Client: The target is a pilus assembly protein N-terminal domain-containing protein from Bradyrhizobium.

Target sequence: MSGSTSSIELDRSFENILVGNADLIDVHRLGDRLVVVEALAAGSSNLIFVDRRSIAIANIRIIVSNSNAM

Starting minibinder: SYNIGNIVIGSGPGAGISHEQKIELFTNNISSIKRRKKEKKLSKEDKKEAKKMIKEGKKALKKVKKDPNVPDQEVIRMLLKLMPVIDMQKAV

A model of the two together, with the target as the first chain:
């Protein structure tokens, strides 16, 4: 089937997102506190949300697993 | 840990970035730029920029590998310099 998506909502606004491995996940910003993550390949990647001062406000680990290898 | 399986997202411990994660971030971003440079039909100018960013990324990686005490904010600033090239290549 197609890759999964999931949304992440933060409790504070972020300026930028650092994607640990852009080959594994695709990230779409939907608002100042909201992103959608799309799985591209199995593996793990961090997402680091940073504010206007380049201070990390969240560091979230994303694990993409094979979905029953169709 | 999180499983996005296909996507699992949970709470992690604070916003700190470990030395291992810093190395991983640079390594993966450099590899991504290299791969996208090969896969996409980039203009001459964009290829030059990608080469420059690979070189800068490798320098930053060396610094971070040698020094586990590089502050998180400095690492973030170095990584943010790579993001415009990656985003430009993705937006095509």
């Amino acid at each position: 089937m197609s890759g999964s998506t999931s949304s992440i909502e933060l409790d504070r606004s972020f300026e930028n997102i650092l994607v640990g491995n852009a080959d594994l996940i695709d990230v779409h910003r939907l608002g100042d506190r909201l992103v959608v993550v799309e799985a591209l390949a199995a593996g793990s990647s961090n997402l680091i949300f940073v504010d206007r001062r380049s201070i990390a406000i969240a560091n979230i680990r994303i694990i993409v697993s094979n979905s029953n290898a169709m | 840990s999180y499983n996005i399986g296909n996507i699992v997202i949970g709470s992690g411990p604070g916003a700190g970035i470990s030395h291992e994660q810093k190395i991983e971030l640079f390594t993966n971003n450099i590899s991504s730029i290299k791969r996208r440079k090969k896969e996409k039909k980039l203009s001459k100018e964009d290829k030059k920029e990608a080469k420059k960013m690979i070189k800068e990324g490798k320098k930053a990686l060396k610094k971070v590998k040698k020094d586990p005490n590089v502050p998180d904010q400095e690492v973030i600033r170095m990584l943010l310099k790579l993001m415009p090239v990656i985003d430009m290549q993705k937006a095509v």

Consultant: Every structure and binding effect discussed here is computed, not measured.

Client: The first round is N28H, in the binder's first helix. N28 hydrogen-bonds to the backbone of the target's G20 and rests against its N21. What happens?

Consultant: Predicted affinity is about the same, so the starting design remains the running best. Histidine still meets N21 but drops the hydrogen bond, which suggests that bond is dispensable.

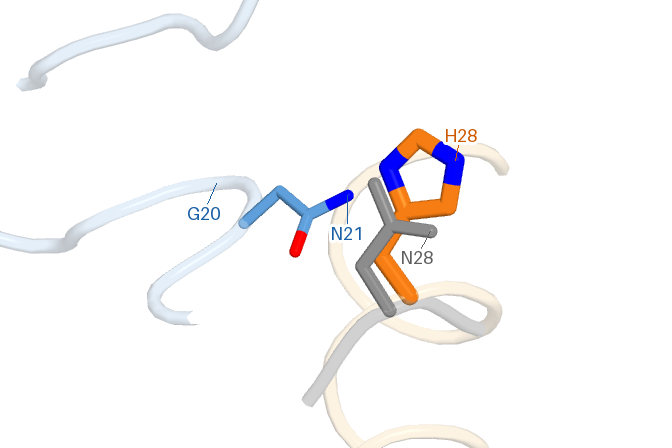
N28H beside the target's G20 and N21, with the old side chain gray, the new one orange and target residues blue. The close-ups each come from a single predicted structure, whose polar contacts are dashed; some don't hold up in repeat predictions, and the text doesn't count them.

Client: Next come I4M and G5A in the binder's first strand, with I17E in a loop. I4 grazes the target's V37, V64 and S65, G5 grazes its S4 and S65, and I17 lies against its I48.

Consultant: This variant is predicted to bind far worse, with no reliable placement on the target. A charge beside nonpolar I48 could be costly, but any of the mutations might be responsible.

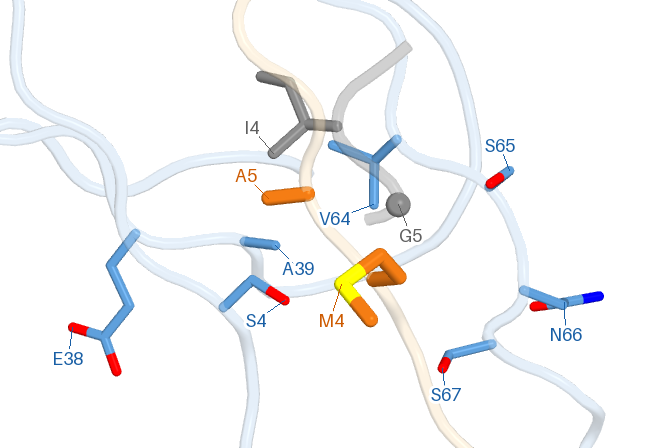
I4M and G5A near the target's S4, V64 and S65.

Client: What about N3Y, in the same strand? N3 has no lasting contact with the target.

Consultant: Predicted affinity hardly moves. Tyrosine finds no steady partner either, so the ring seems to add nothing.

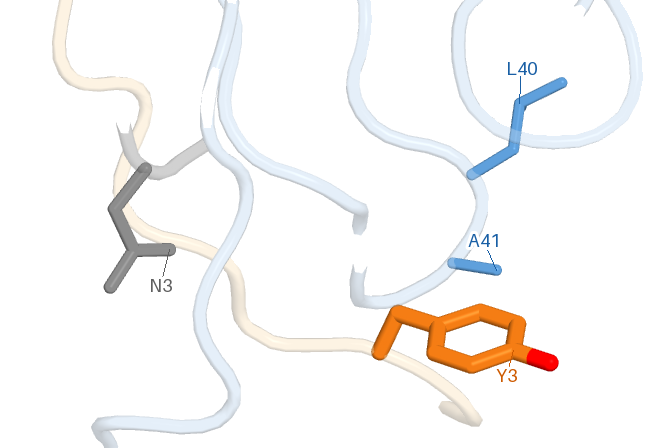
N3Y near the target's L40 and A41.

Client: Now E24D in the first helix, with L79E and L80V in the third. E24 makes no steady contact, both leucines touch the target's L18, and L80 also meets its N16.

Consultant: Predicted affinity is far lower, and the complex is uncertain. Adding a charge and shortening a leucine may spoil the nonpolar cover over L18, though the effects cannot be separated.

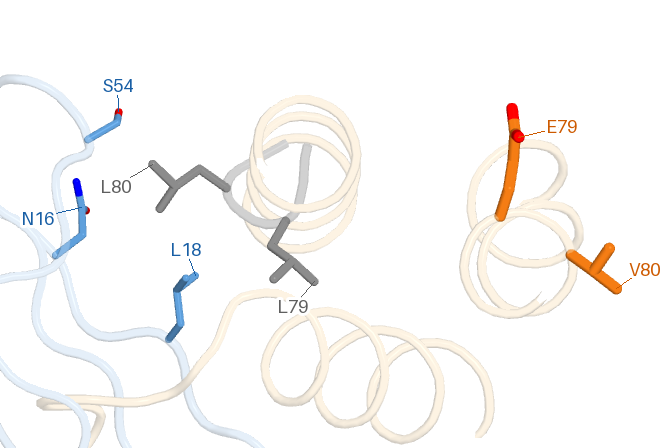
L79E and L80V near the target's N16, L18 and S54.

Client: How do I7K and L25M fare? In the strand, I7 lies against the target's S4, T5, S6 and A39. In the first helix, L25 touches its G20 and I48.

Consultant: The pair is predicted to bind better and becomes the running best. K7 has no steady side-chain contact, while M25 keeps G20 and I48 and adds the target's L18 and N46. The binder's K90 also reaches the target's D26. Flexible methionine may fill this largely nonpolar patch more fully, but neither mutation is tested alone.

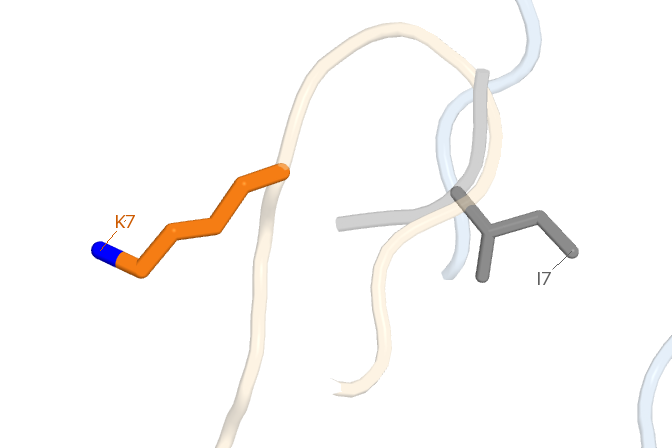
I7K, with no target residue close enough to be drawn.

Client: On that design, consider Y2N and N6D in the strand, plus R35E in the first helix. Y2 rests on the target's I8, N6 brushes its I63 and S65, and R35 forms a salt bridge with its D23.

Consultant: Binding is predicted to be far worse, with no trustworthy pose. Putting an acid opposite D23 is a plausible cause, as is losing the aromatic ring.

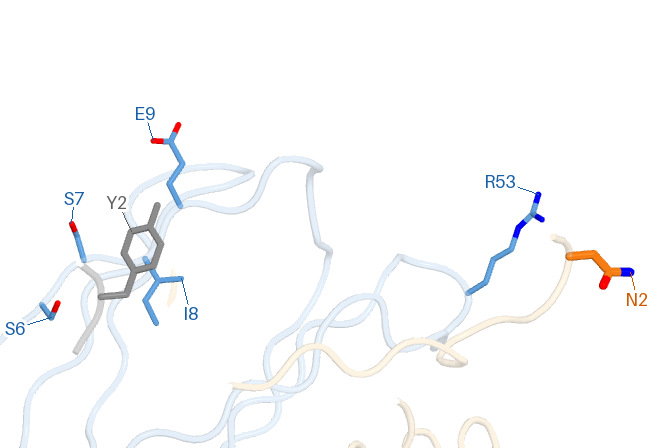
Y2N near the target's S6, S7 and I8.

Client: And I17Y, E24H and K90I? I17 touches the target's I48, E24 skims its S44 and R61, and K90, in the third helix, has a salt bridge to its D26.

Consultant: Predicted affinity is much lower, and the binder has no dependable position. Isoleucine cannot pair with D26 and tyrosine may crowd I48, but the blame is unresolved.

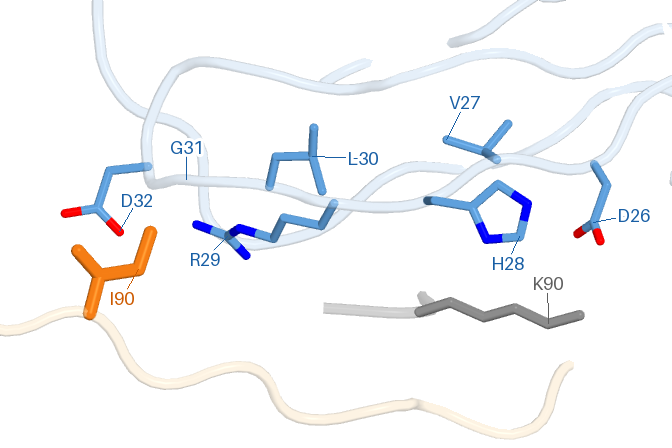
K90I near the target's D26.

Client: The next round combines N6L, R35Y and I76T. N6 brushes the target's I63 and S65, R35 pairs with its D23, and I76, in the third helix, nestles among its L18, V50, S54 and A56.

Consultant: It is predicted to bind worse. The pose shifts, and L6 meets the target's I8, I60 and I62. Y35 has no steady contact, while T76 keeps L18 and V50, loses A56 and hydrogen-bonds to the S54 backbone. The lost salt bridge and reduced packing may outweigh the new contacts.

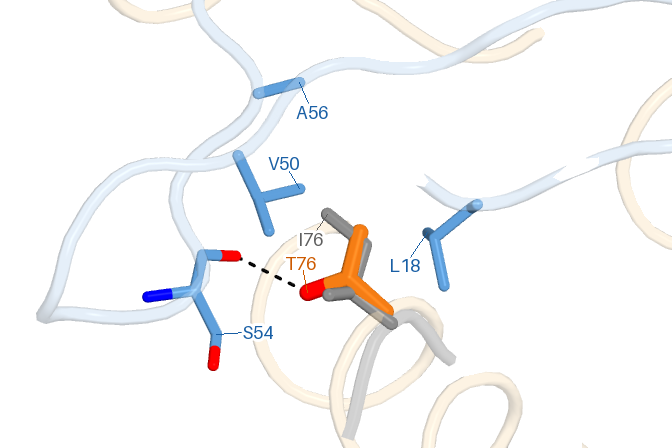
I76T among the target's L18, V50, S54 and A56.

Client: What does Q89E do alone? Q89, in the third helix, has no steady target contact.

Consultant: Predicted affinity is far lower. The binder adopts a different pose, with E89 against the target's I63. The added negative charge may disfavor the earlier arrangement, but the contacts do not show why.

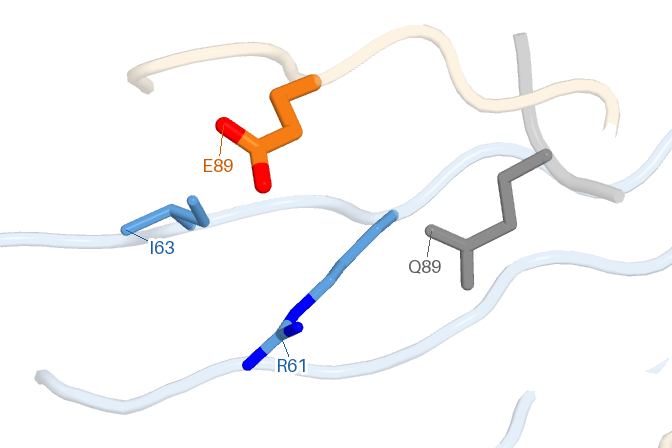
Q89E near the target's R61 and I63.

Client: And R35E alone, at the salt bridge with the target's D23?

Consultant: That is predicted to bind far worse, without a credible pose. Attraction to D23 presumably becomes repulsion. This mutation could by itself account for the earlier result with Y2N and N6D.

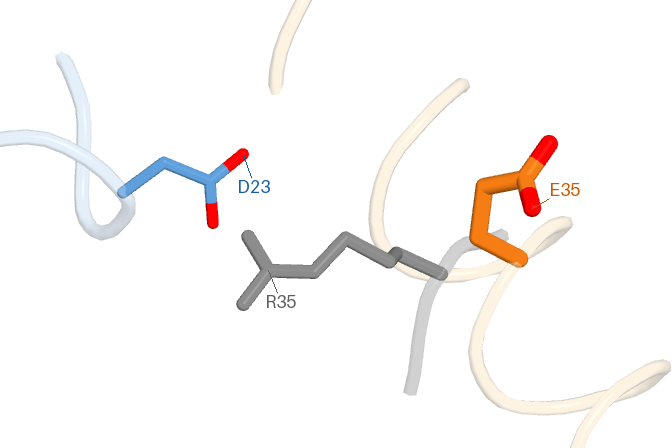
R35E beside the target's D23.

Client: How about L79F, where the leucine touches the target's L18?

Consultant: Predicted affinity is essentially unchanged, and the running best stands. Phenylalanine keeps the contact, while the binder's M83 loses its own with L18. The ring may only redistribute the packing.

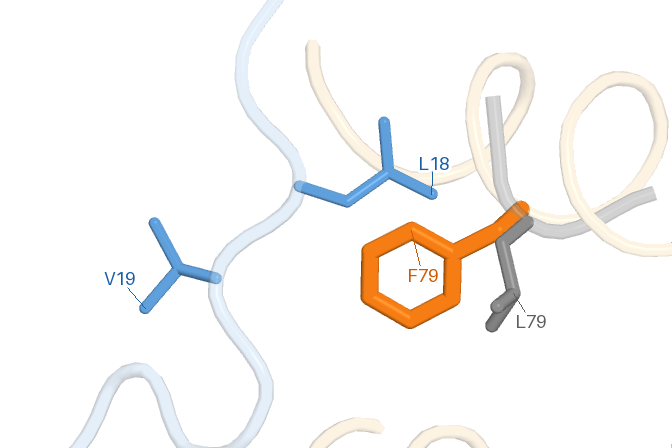
L79F beside the target's L18 and V19.

Client: Now L80V with Q89D. L80 lies against the target's N16 and L18, while Q89 has no regular partner.

Consultant: The prediction is for far worse binding, with no settled pose. Both variants carrying L80V fare poorly, but an acid at position 89 is already damaging alone, so valine's share is unknown.

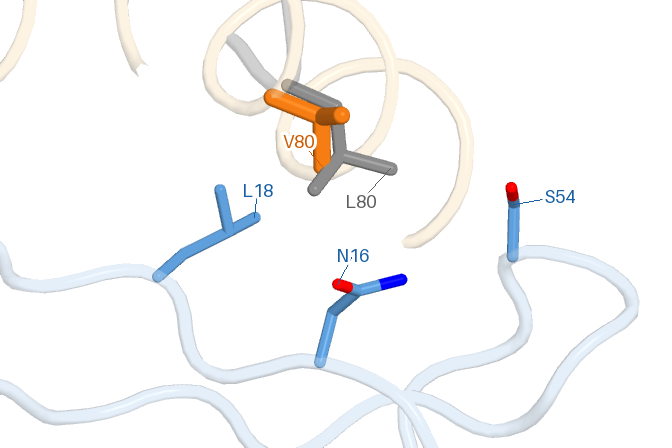
L80V near the target's N16 and L18.

Client: What of Y2S, R35Y and the loop mutation G14T? Y2 touches the target's I8, R35 pairs with its D23, and G14 grazes its N59.

Consultant: Predicted affinity is far lower, and the placement is unreliable. A variant with R35Y held a pose before, so losing the Y2 ring or glycine's flexibility may contribute here.

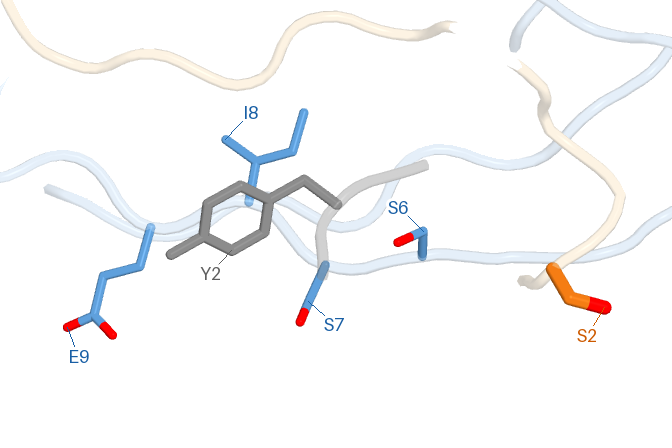
Y2S near the target's S6, S7 and I8.

Client: Next are Q73M and K90T, both in the third helix. Q73 hydrogen-bonds to the backbone of the target's R53 and touches its S54. K90 pairs with its D26.

Consultant: These are predicted to bind much worse, with no convincing complex. Methionine cannot replace glutamine's hydrogen bond, and threonine cannot form the salt bridge. Either loss could matter.

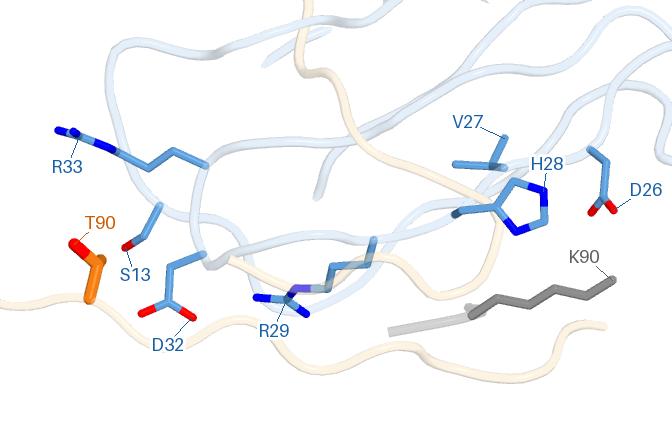
K90T near the target's D26.

Client: What if L79, against the target's L18, is changed by L79K?

Consultant: It is predicted to bind about as well as the running best, which stays. The pose shifts, the binder's M25 loses several contacts, and its N-terminus gains others. K79 still touches L18, probably through its hydrocarbon stem, so this position seems tolerant.

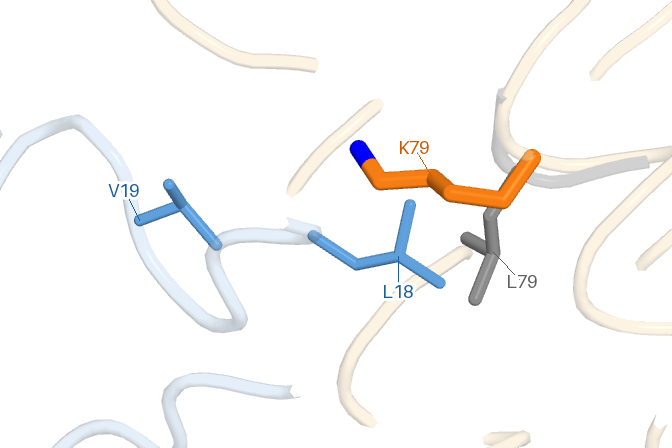
L79K beside the target's L18 and V19.

Client: Then G10A in the strand, G16K in the loop and M83Q in the third helix. G10 skims the target's I60, the G16 backbone hydrogen-bonds to its N59, and M83 touches its L18.

Consultant: Predicted affinity is higher, making this the running best. In a shifted pose, A10 grazes the target's D11, K16 keeps the N59 bond, and Q83 touches the target's V19 and hydrogen-bonds to its backbone. The binder's A15 gains a backbone bond with the target's A56, while Q73 lets go of R53 and S54. Satisfying exposed backbone groups may help, though no single mutation can take the credit.

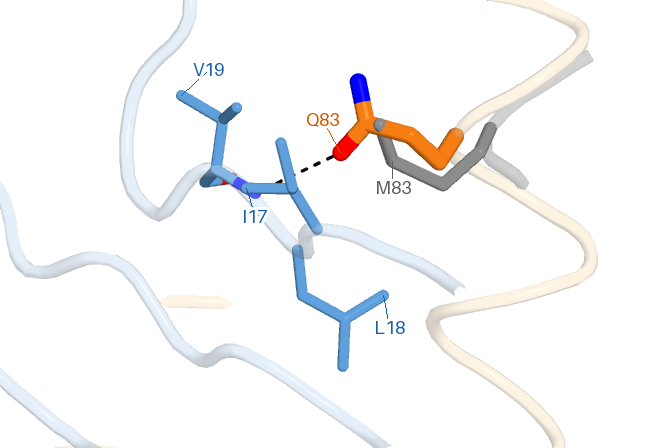
M83Q beside the target's I17, L18 and V19.

Client: From there, how do A15E, I76A and Q83D compare? A15, in the loop, has that backbone bond and lies along the target's A56, I57 and A58. I76 sits among its L18, V50, S54 and A56, and Q83 bonds to its V19.

Consultant: This variant is predicted to bind far worse. The pose shifts, E15 loses the backbone bond and A58, A76 makes only glancing contacts, and D83 has no steady partner. Salt bridges from the binder's R36 and K90 to the target's D23 and D26 also disappear. Poorer packing and added negative charge probably both play a part.

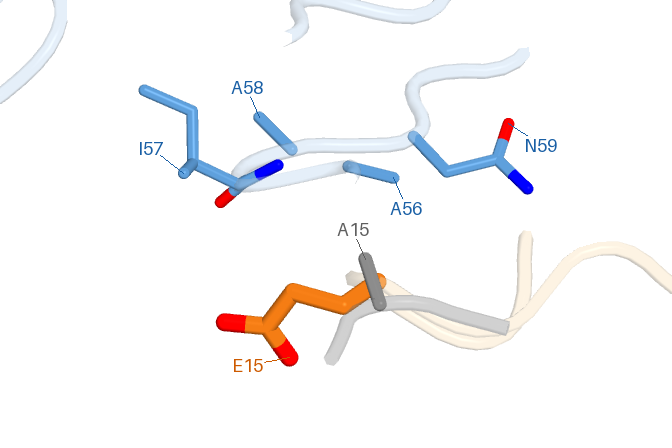
A15E beside the target's A56, I57 and A58.

Client: And N6L alone? In the running best, N6 hydrogen-bonds to the target's S7.

Consultant: Predicted affinity is higher, so it is carried forward. L6 settles against the target's I8 and I62, and the binder's S1 gains hydrogen bonds with the target's S67. Nonpolar packing seems worth more here than the S7 bond. The earlier setback involving N6L may therefore come from R35Y or I76T, although the background differs.

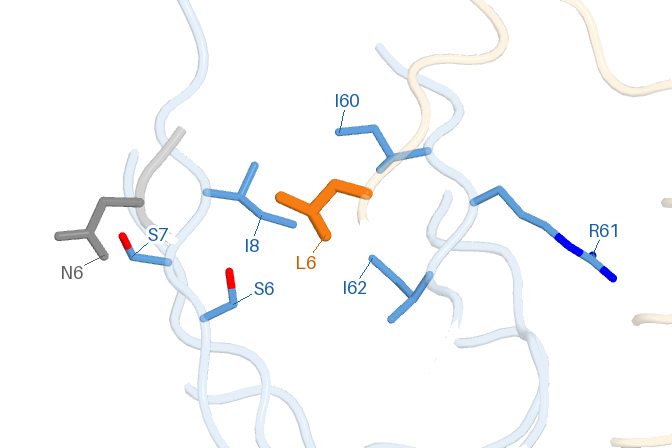
N6L near the target's S7, I8 and I62.

Client: Which design is best overall?

Consultant: That one, carrying N6L, I7K, G10A, G16K, L25M and M83Q. It is predicted to bind far better than the start, with a confidently modelled interface.

Final sequence: SYNIGLKVIASGPGAKISHEQKIEMFTNNISSIKRRKKEKKLSKEDKKEAKKMIKEGKKALKKVKKDPNVPDQEVIRMLLKLQPVIDMQKAV

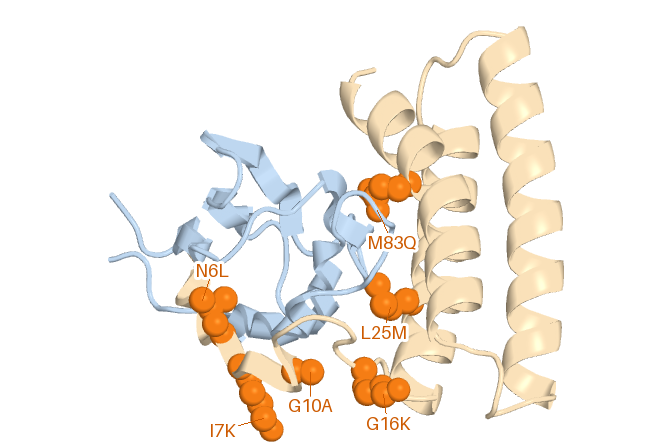
The final complex, with the target pale blue, the binder pale orange and side chains that differ from the start as orange spheres.

Client: So what does this target want from a binder?

Consultant: The predictions favor a binder strand that pairs through its backbone with the target's N59, R61, I63 and S65, with leucine at binder position 6 against the target's I8 and I62. In the adjoining loop, a small A15 fits along the target's A56 to A58.

They also favor nonpolar side chains at binder positions 17, 25, 76 and 80 over the target's L18, I48 and V50, with Q83 bonding to the target's V19 backbone. Most of that evidence comes from combined mutations. Positive side chains suit the target's acids: R35 and R36 for D23, and K90 for D26.

Binder positions 3, 28 and 79 tolerate the single mutations tried. The clearest thing to avoid is glutamate at 35 or 89. Less certainly, the predictions also discourage shrinking I76 or L80 and replacing Y2 or K90.